Mutating a minibinder against a bacterial DinB-like domain-containing protein

Target sequence: MTAGNEENPGEAQARRLENVAEQLKTLQPRPDVAPHMRADPGDNEWSAMQILGHMVEMIPYWMNHCHAMIAAGGGSHHFGRSLDAPERLVGVELGAAGNPDEILRVLNGELQAAATTIRRVSAADRDKKGVYSKGGEMTVAEVIEQLIVAHAEAHLAQVRATLRAYLYRS

Starting binder sequence: DEEEEEFMEKMIKRFETYLEPFEDRLEKVFKRRKDDDDDDDDEEEYERLRRFIRKIFYRVLDKHLDKFRRRFRHHRHDDDD

All structures and binding outcomes described here were computed, and none has been measured.

The first variant changed binder leucine 49 to valine and isoleucine 56 to leucine, both in helix 2. Leu49 had grazed the target's Leu94, while Ile56 lay against its Val90, Glu93 and Leu94. The pair appeared to leave predicted affinity lower than that of the starting design, which remained the reference, the best design so far. No reliable bound structure emerged, so the cause was unclear.

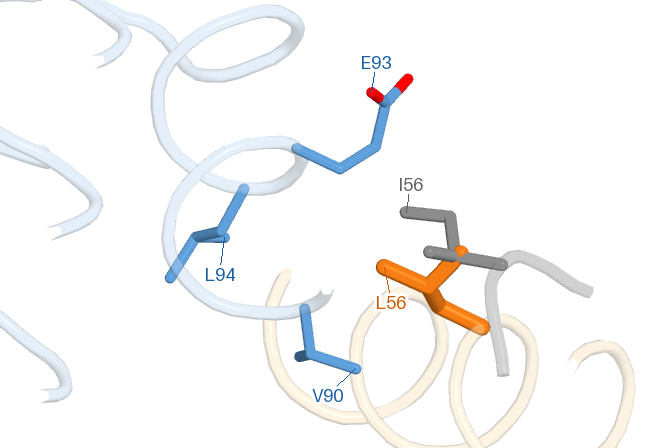
Isoleucine 56 to leucine near target Val90, Glu93 and Leu94, with the old side chain gray, the new one orange and target residues blue. Only one of the repeated predictions is pictured each time, with dashes for its possible hydrogen bonds; a bond that most other predictions lack is treated as absent in the text.

The next variant changed tyrosine 18 to phenylalanine in helix 1 and phenylalanine 52 to leucine in helix 2. Tyr18 had touched target Tyr61 and Glu87, and Phe52 target Leu94 and Ala97. With these mutations, the binder was predicted to bind far more tightly, and this became the reference. Phe18 met target Glu57, Glu87 and Val90, while Leu52 kept its predecessor's partners. Shedding a hydroxyl and a bulky ring may have let the helices settle better, though the credit could not be divided.

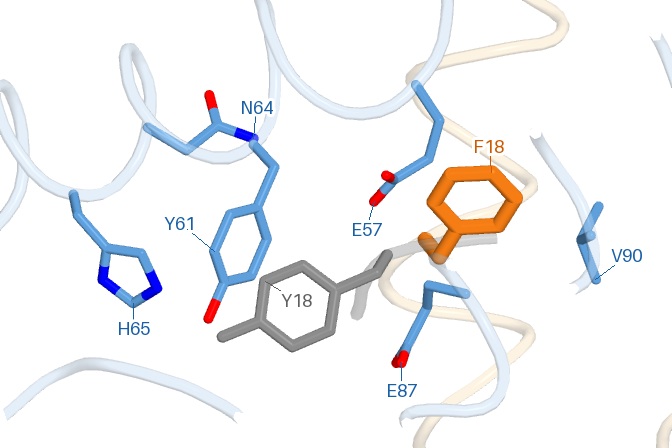
Tyrosine 18 to phenylalanine among target Glu57, Tyr61, Glu87 and Val90.

Methionine 11 to phenylalanine was paired with arginine 59 to isoleucine. Met11 had rested on target Pro86, and Arg59 had formed a salt bridge with target Glu93. The pair greatly weakened predicted binding and was discarded. Phe11 still reached Pro86, but Ile59 made no lasting contact. Losing the charge pair was a plausible cause, as was the stiffer ring.

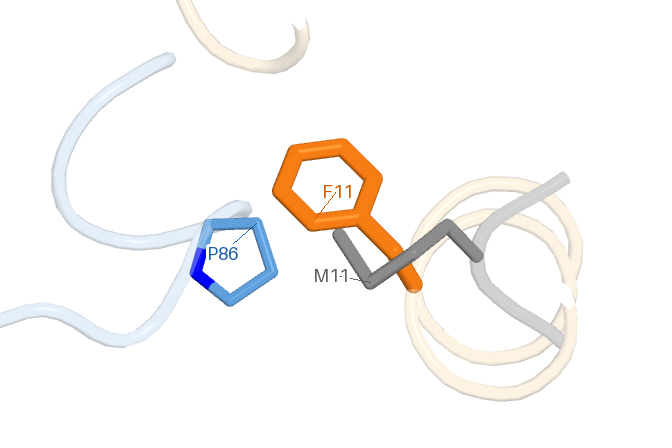
Methionine 11 to phenylalanine beside target Pro86.

Arginine 33 to glycine altered the binder's loop, where Arg33 had leaned on target Arg105 despite their like charges. Predicted affinity came out lower, and the reference stood. Gly33 had no stable contact. The lost packing, or glycine's added flexibility, may have outweighed any relief from repulsion.

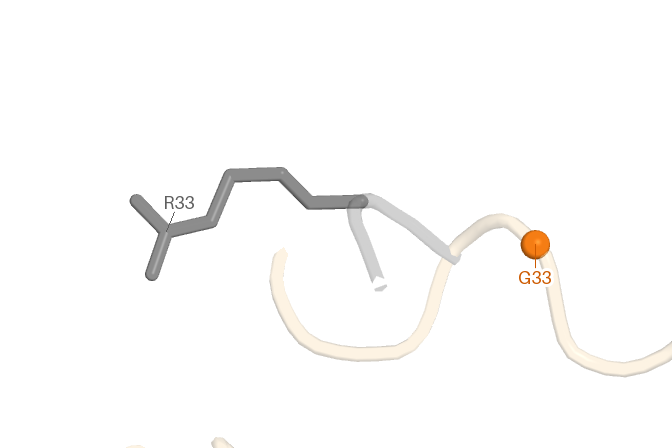
Arginine 33 to glycine, with the old binder overlaid on the new pose and no target residue near enough to draw.

Valine 29 to glutamate replaced a helix 1 residue that had also touched target Arg105. Once mutated, the binder bound more loosely in the model, so valine stayed. Glu29 formed a salt bridge and a backbone hydrogen bond with Arg105, but binder Phe18 lost target Val90 and binder Arg25 lost target Pro60. The new charge pair apparently did not repay the disturbed packing.

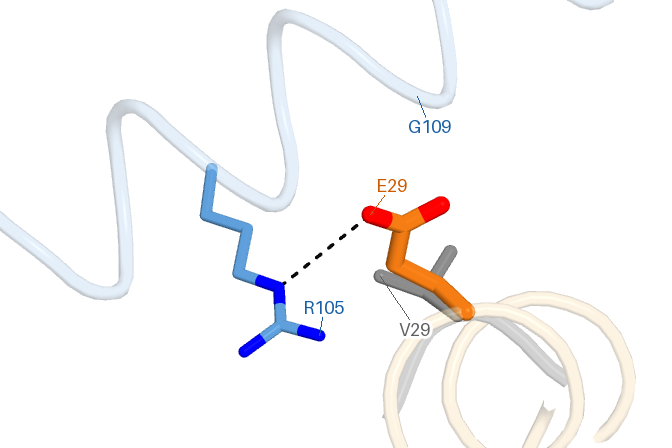
Valine 29 to glutamate near target Arg105 and Gly109.

Leucine 49 to methionine came with lysine 67 to arginine. In the reference, Leu49 brushed target Leu94, Glu102, Ile103 and Val106, and Lys67 had no steady partner. The mutations left predicted binding about as it was and were not kept. Met49 sat more firmly on Leu94, Glu102 and Ile103, and Arg67 stayed free. Binder Phe18 lost target Val90, perhaps offsetting the gain.

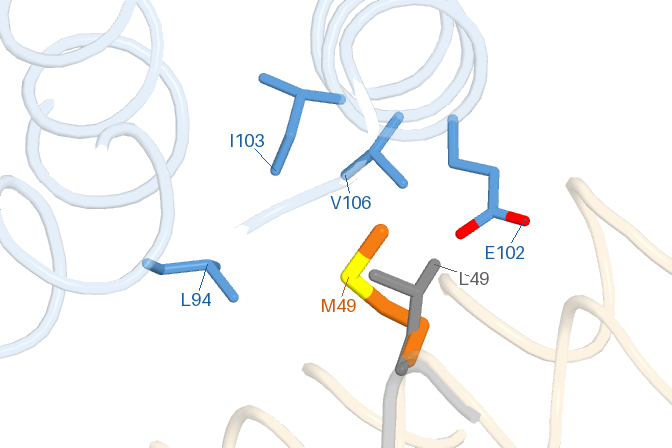
Leucine 49 to methionine among target Leu94, Glu102, Ile103 and Val106.

Another variant changed arginine 48, salt-bridged to target Glu102, to histidine, and the unengaged lysine 67 to methionine. These seemed to lower predicted affinity and were dropped. His48 hydrogen-bonded to Glu102, and Met67 skimmed target Asp84. Histidine is mostly neutral, so the loss of positive charge near these acidic residues may have hurt.

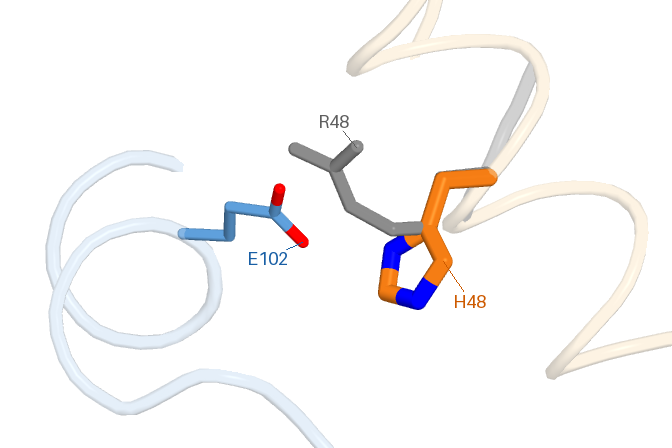
Arginine 48 to histidine beside target Glu102.

Arginine 14 to methionine and phenylalanine 30 to lysine both fell in helix 1. Arg14 had lain on target Pro86 and salt-bridged to Glu87, while Phe30 had covered target Arg105 and Val106. The resulting binder was predicted to bind far more loosely and was set aside. Met14 only touched Glu87, Lys30 found no partner, and binder Phe18, Phe22 and Arg25 lost contacts too. Removing a salt bridge and an aromatic anchor together probably loosened the helix.

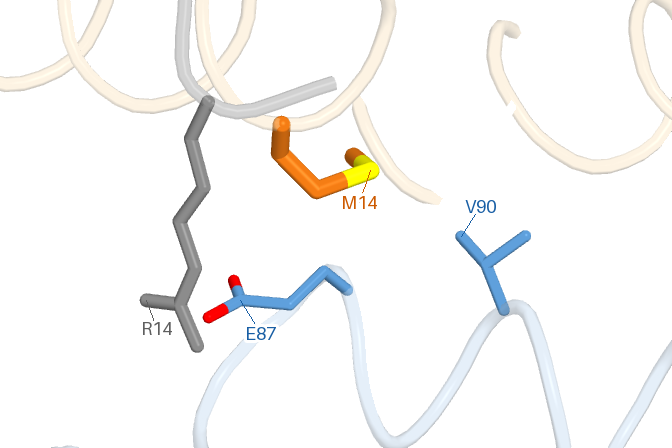
Arginine 14 to methionine near target Glu87 and Val90, with the old binder overlaid on the new pose.

Valine 29 to isoleucine revisited the residue resting on target Arg105. This mutation strengthened predicted binding and entered the reference. Ile29 reached target Val106 and Gly109, although binder Met11 slipped off target Pro86. Glycine leaves room on a helix surface, and the extra carbon likely helped fill it without adding the charge that glutamate had brought.

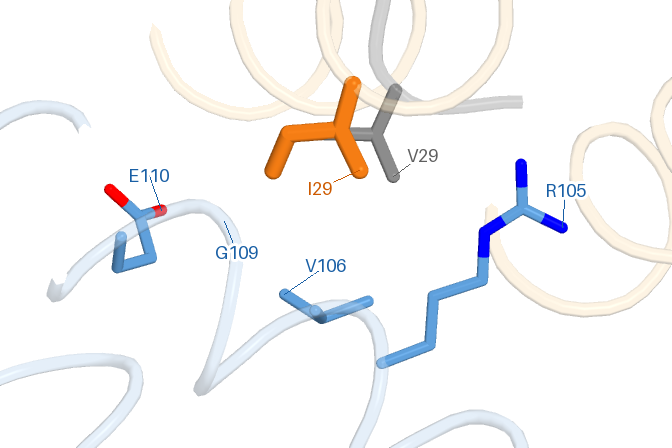
Valine 29 to isoleucine near target Arg105, Val106, Gly109 and Glu110.

Aspartate 42 to glutamate was combined with leucine 52 to phenylalanine. Asp42 had salt-bridged to target Arg105, and Leu52 had sat on target Leu94 and Ala97. Computed affinity ended up far lower, and neither was kept. Glu42 lost the bridge despite having the same charge, while Phe52 extended to target Gly98. Misplaced charge, excess bulk or both could have been responsible.

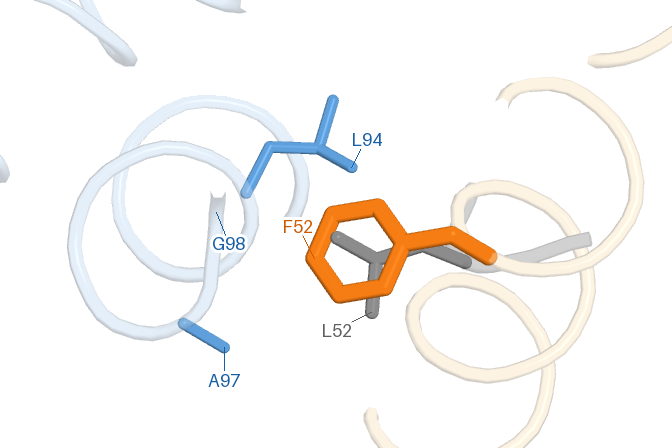
Leucine 52 to phenylalanine against target Leu94, Ala97 and Gly98.

Leucine 52 to methionine, made alone, probed the same patch on target Leu94 and Ala97. With methionine in place, the binder was expected to bind more loosely, so leucine stayed. Met52 also reached Gly98, and binder Lys63 gained a salt bridge with target Glu93. These added contacts did not explain the decline, but compact, branched leucine may simply have fitted better.

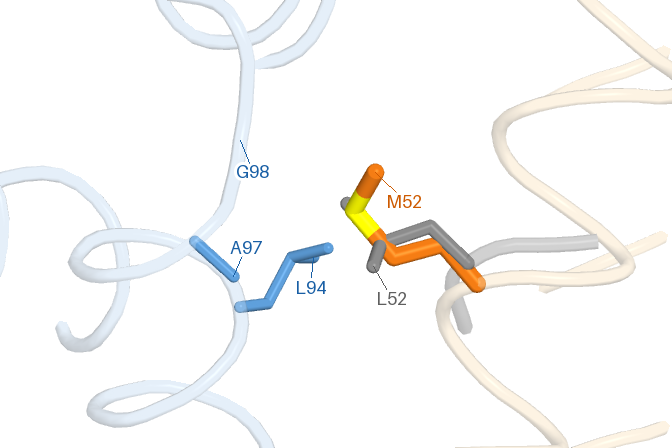
Leucine 52 to methionine against target Leu94, Ala97 and Gly98.

Arginine 25 to isoleucine accompanied leucine 52 to alanine. Arg25 had touched target Pro60 and salt-bridged to Glu110, while Leu52 covered target Leu94 and Ala97. The pair sharply weakened predicted binding and was discarded. The binder could not be placed with confidence, possibly because it had given up both a charge pair and a hydrophobic contact.

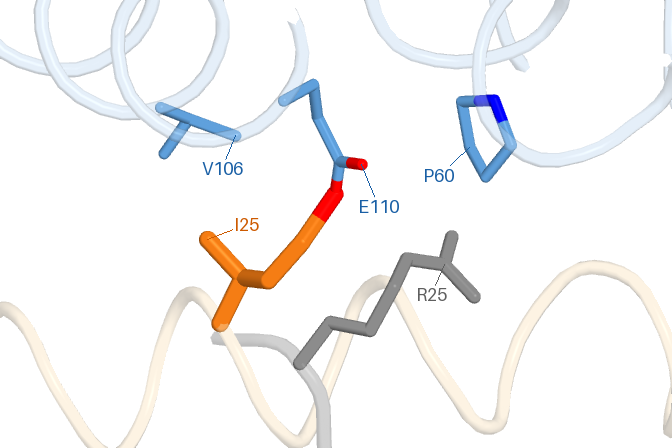
Arginine 25 to isoleucine near target Pro60, Val106 and Glu110.

Glutamate 45 to serine and phenylalanine 57 to valine both lay in helix 2. Glu45 had salt-bridged to target Arg105 but pressed against the like-charged Glu102, and Phe57 had only grazed target Val90. Together they appeared to raise predicted affinity, giving a new reference. Ser45 hydrogen-bonded to Glu102, Val57 settled on Val90, and binder Met11 and Phe15 picked up target Pro86. Relieved repulsion and a closer fit may each have contributed.

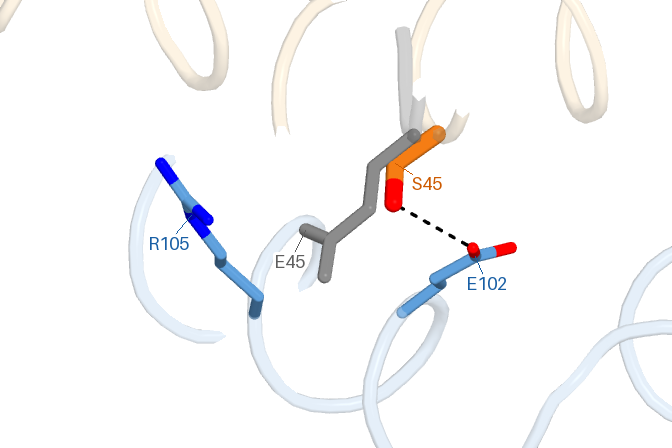
Glutamate 45 to serine near target Glu102 and Arg105.

Arginine 33 to glutamine returned to the loop, where Arg33 now had no steady contact. Once mutated, the binder was predicted to bind much as before, and the reference stood. Gln33 touched and hydrogen-bonded to target Arg105, but an exposed bond like this, competing with water, probably added little.

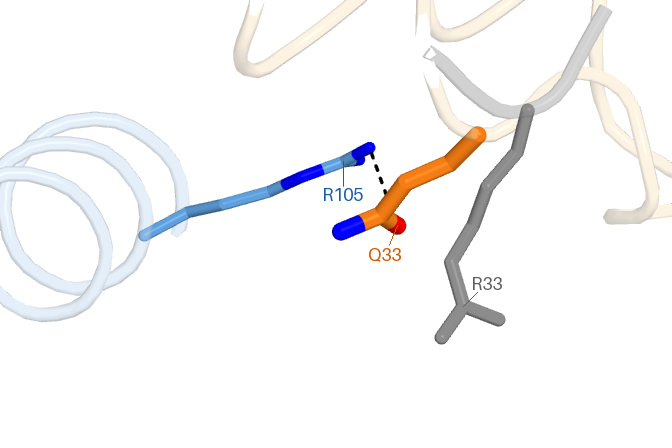
Arginine 33 to glutamine beside target Arg105.

Arginine 33 to glutamine was then paired with isoleucine 56 to valine. Arg33 had been free, and Ile56 had touched target Val90, Glu93 and Leu94. The pair left modelled binding essentially unchanged and was not adopted. Gln33 made no lasting contact this time, and Val56 kept Val90 and Glu93 but lost Leu94, a contact that seemed dispensable.

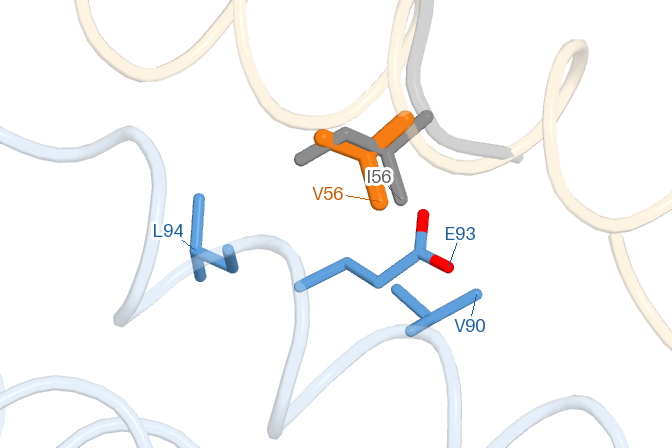
Isoleucine 56 to valine near target Val90, Glu93 and Leu94.

Isoleucine 56 to valine, on that same target patch, was also tried with histidine 75 to arginine, at a position without steady contact. Predicted affinity seemed to stay where it was, as did the reference. Val56 again lost Leu94, and Arg75 remained free. Valine shares isoleucine's branching next to the backbone, which may explain why it was tolerated.

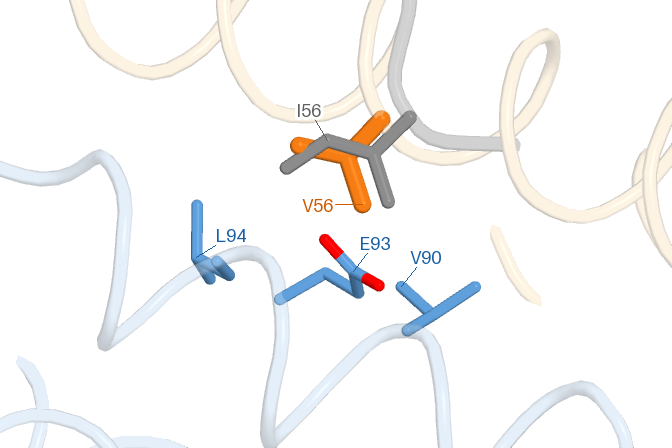
Isoleucine 56 to valine in this variant, with target Val90, Glu93 and Leu94.

Arginine 48 to glutamate came with leucine 49 to proline. Both old residues had touched target Glu102, Arg48 through a salt bridge. With these mutations, the binder was predicted to bind far more loosely, and they were dropped. No trustworthy complex emerged. Glutamate would be expected to repel Glu102 and proline to disrupt helix 2, and either might have sufficed.

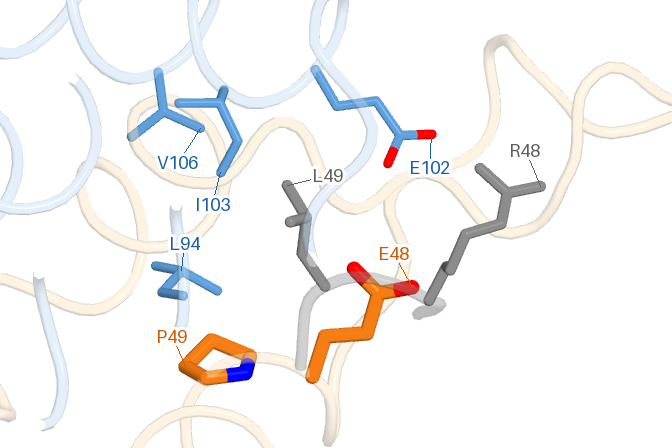
Leucine 49 to proline and arginine 48 to glutamate, overlaid on the reference pose near target Leu94, Glu102, Ile103 and Val106.

The best design overall carried Phe18, Ile29, Ser45, Leu52 and Val57. It had a confidently modelled interface and was predicted to bind far better than the start.

Final binder sequence: DEEEEEFMEKMIKRFETFLEPFEDRLEKIFKRRKDDDDDDDDEESYERLRRLIRKIVYRVLDKHLDKFRRRFRHHRHDDDD

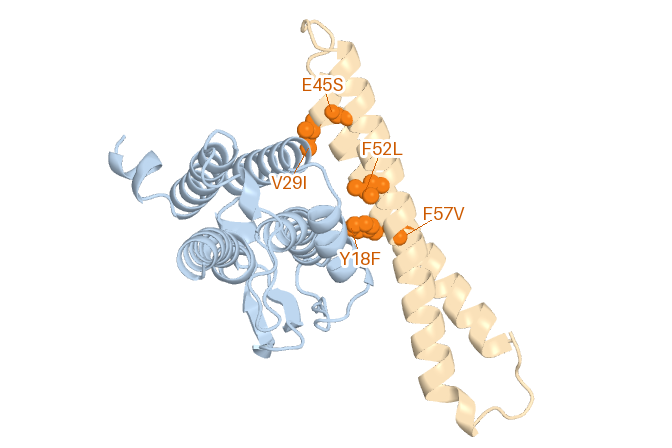
The final complex, with the target pale blue, the binder pale orange and mutated side chains as orange spheres.

Against this target, the predictions favored a hydrophobic center bordered by matched charges. Binder Phe15, Phe18, Phe22, Leu52, Ile53, Ile56, Val57 and Val60 covered the strip running from target Pro86 through Val90 and Leu94 to Ala97, while binder Leu26, Ile29 and Phe30 gathered around target Val106. Single mutations supported isoleucine at 29 and leucine at 52, and valine appeared acceptable at 56.

At the border, the favored design placed binder Arg14, Arg25 and Arg48 opposite target Glu87, Glu110 and Glu102, Arg59 and Lys63 opposite target Glu93, and Lys67 opposite target Asp84. Binder Asp42 met target Arg105, and the small, neutral Ser45 sat beside target Glu102. Evidence for these positions came from paired mutations or modelled contacts alone, so it was less direct. The predictions argued against removing the salt bridges at 14, 25, 42, 48 and 59, and against glutamate at 29, glycine at 33, longer side chains at 52 and probably proline within helix 2.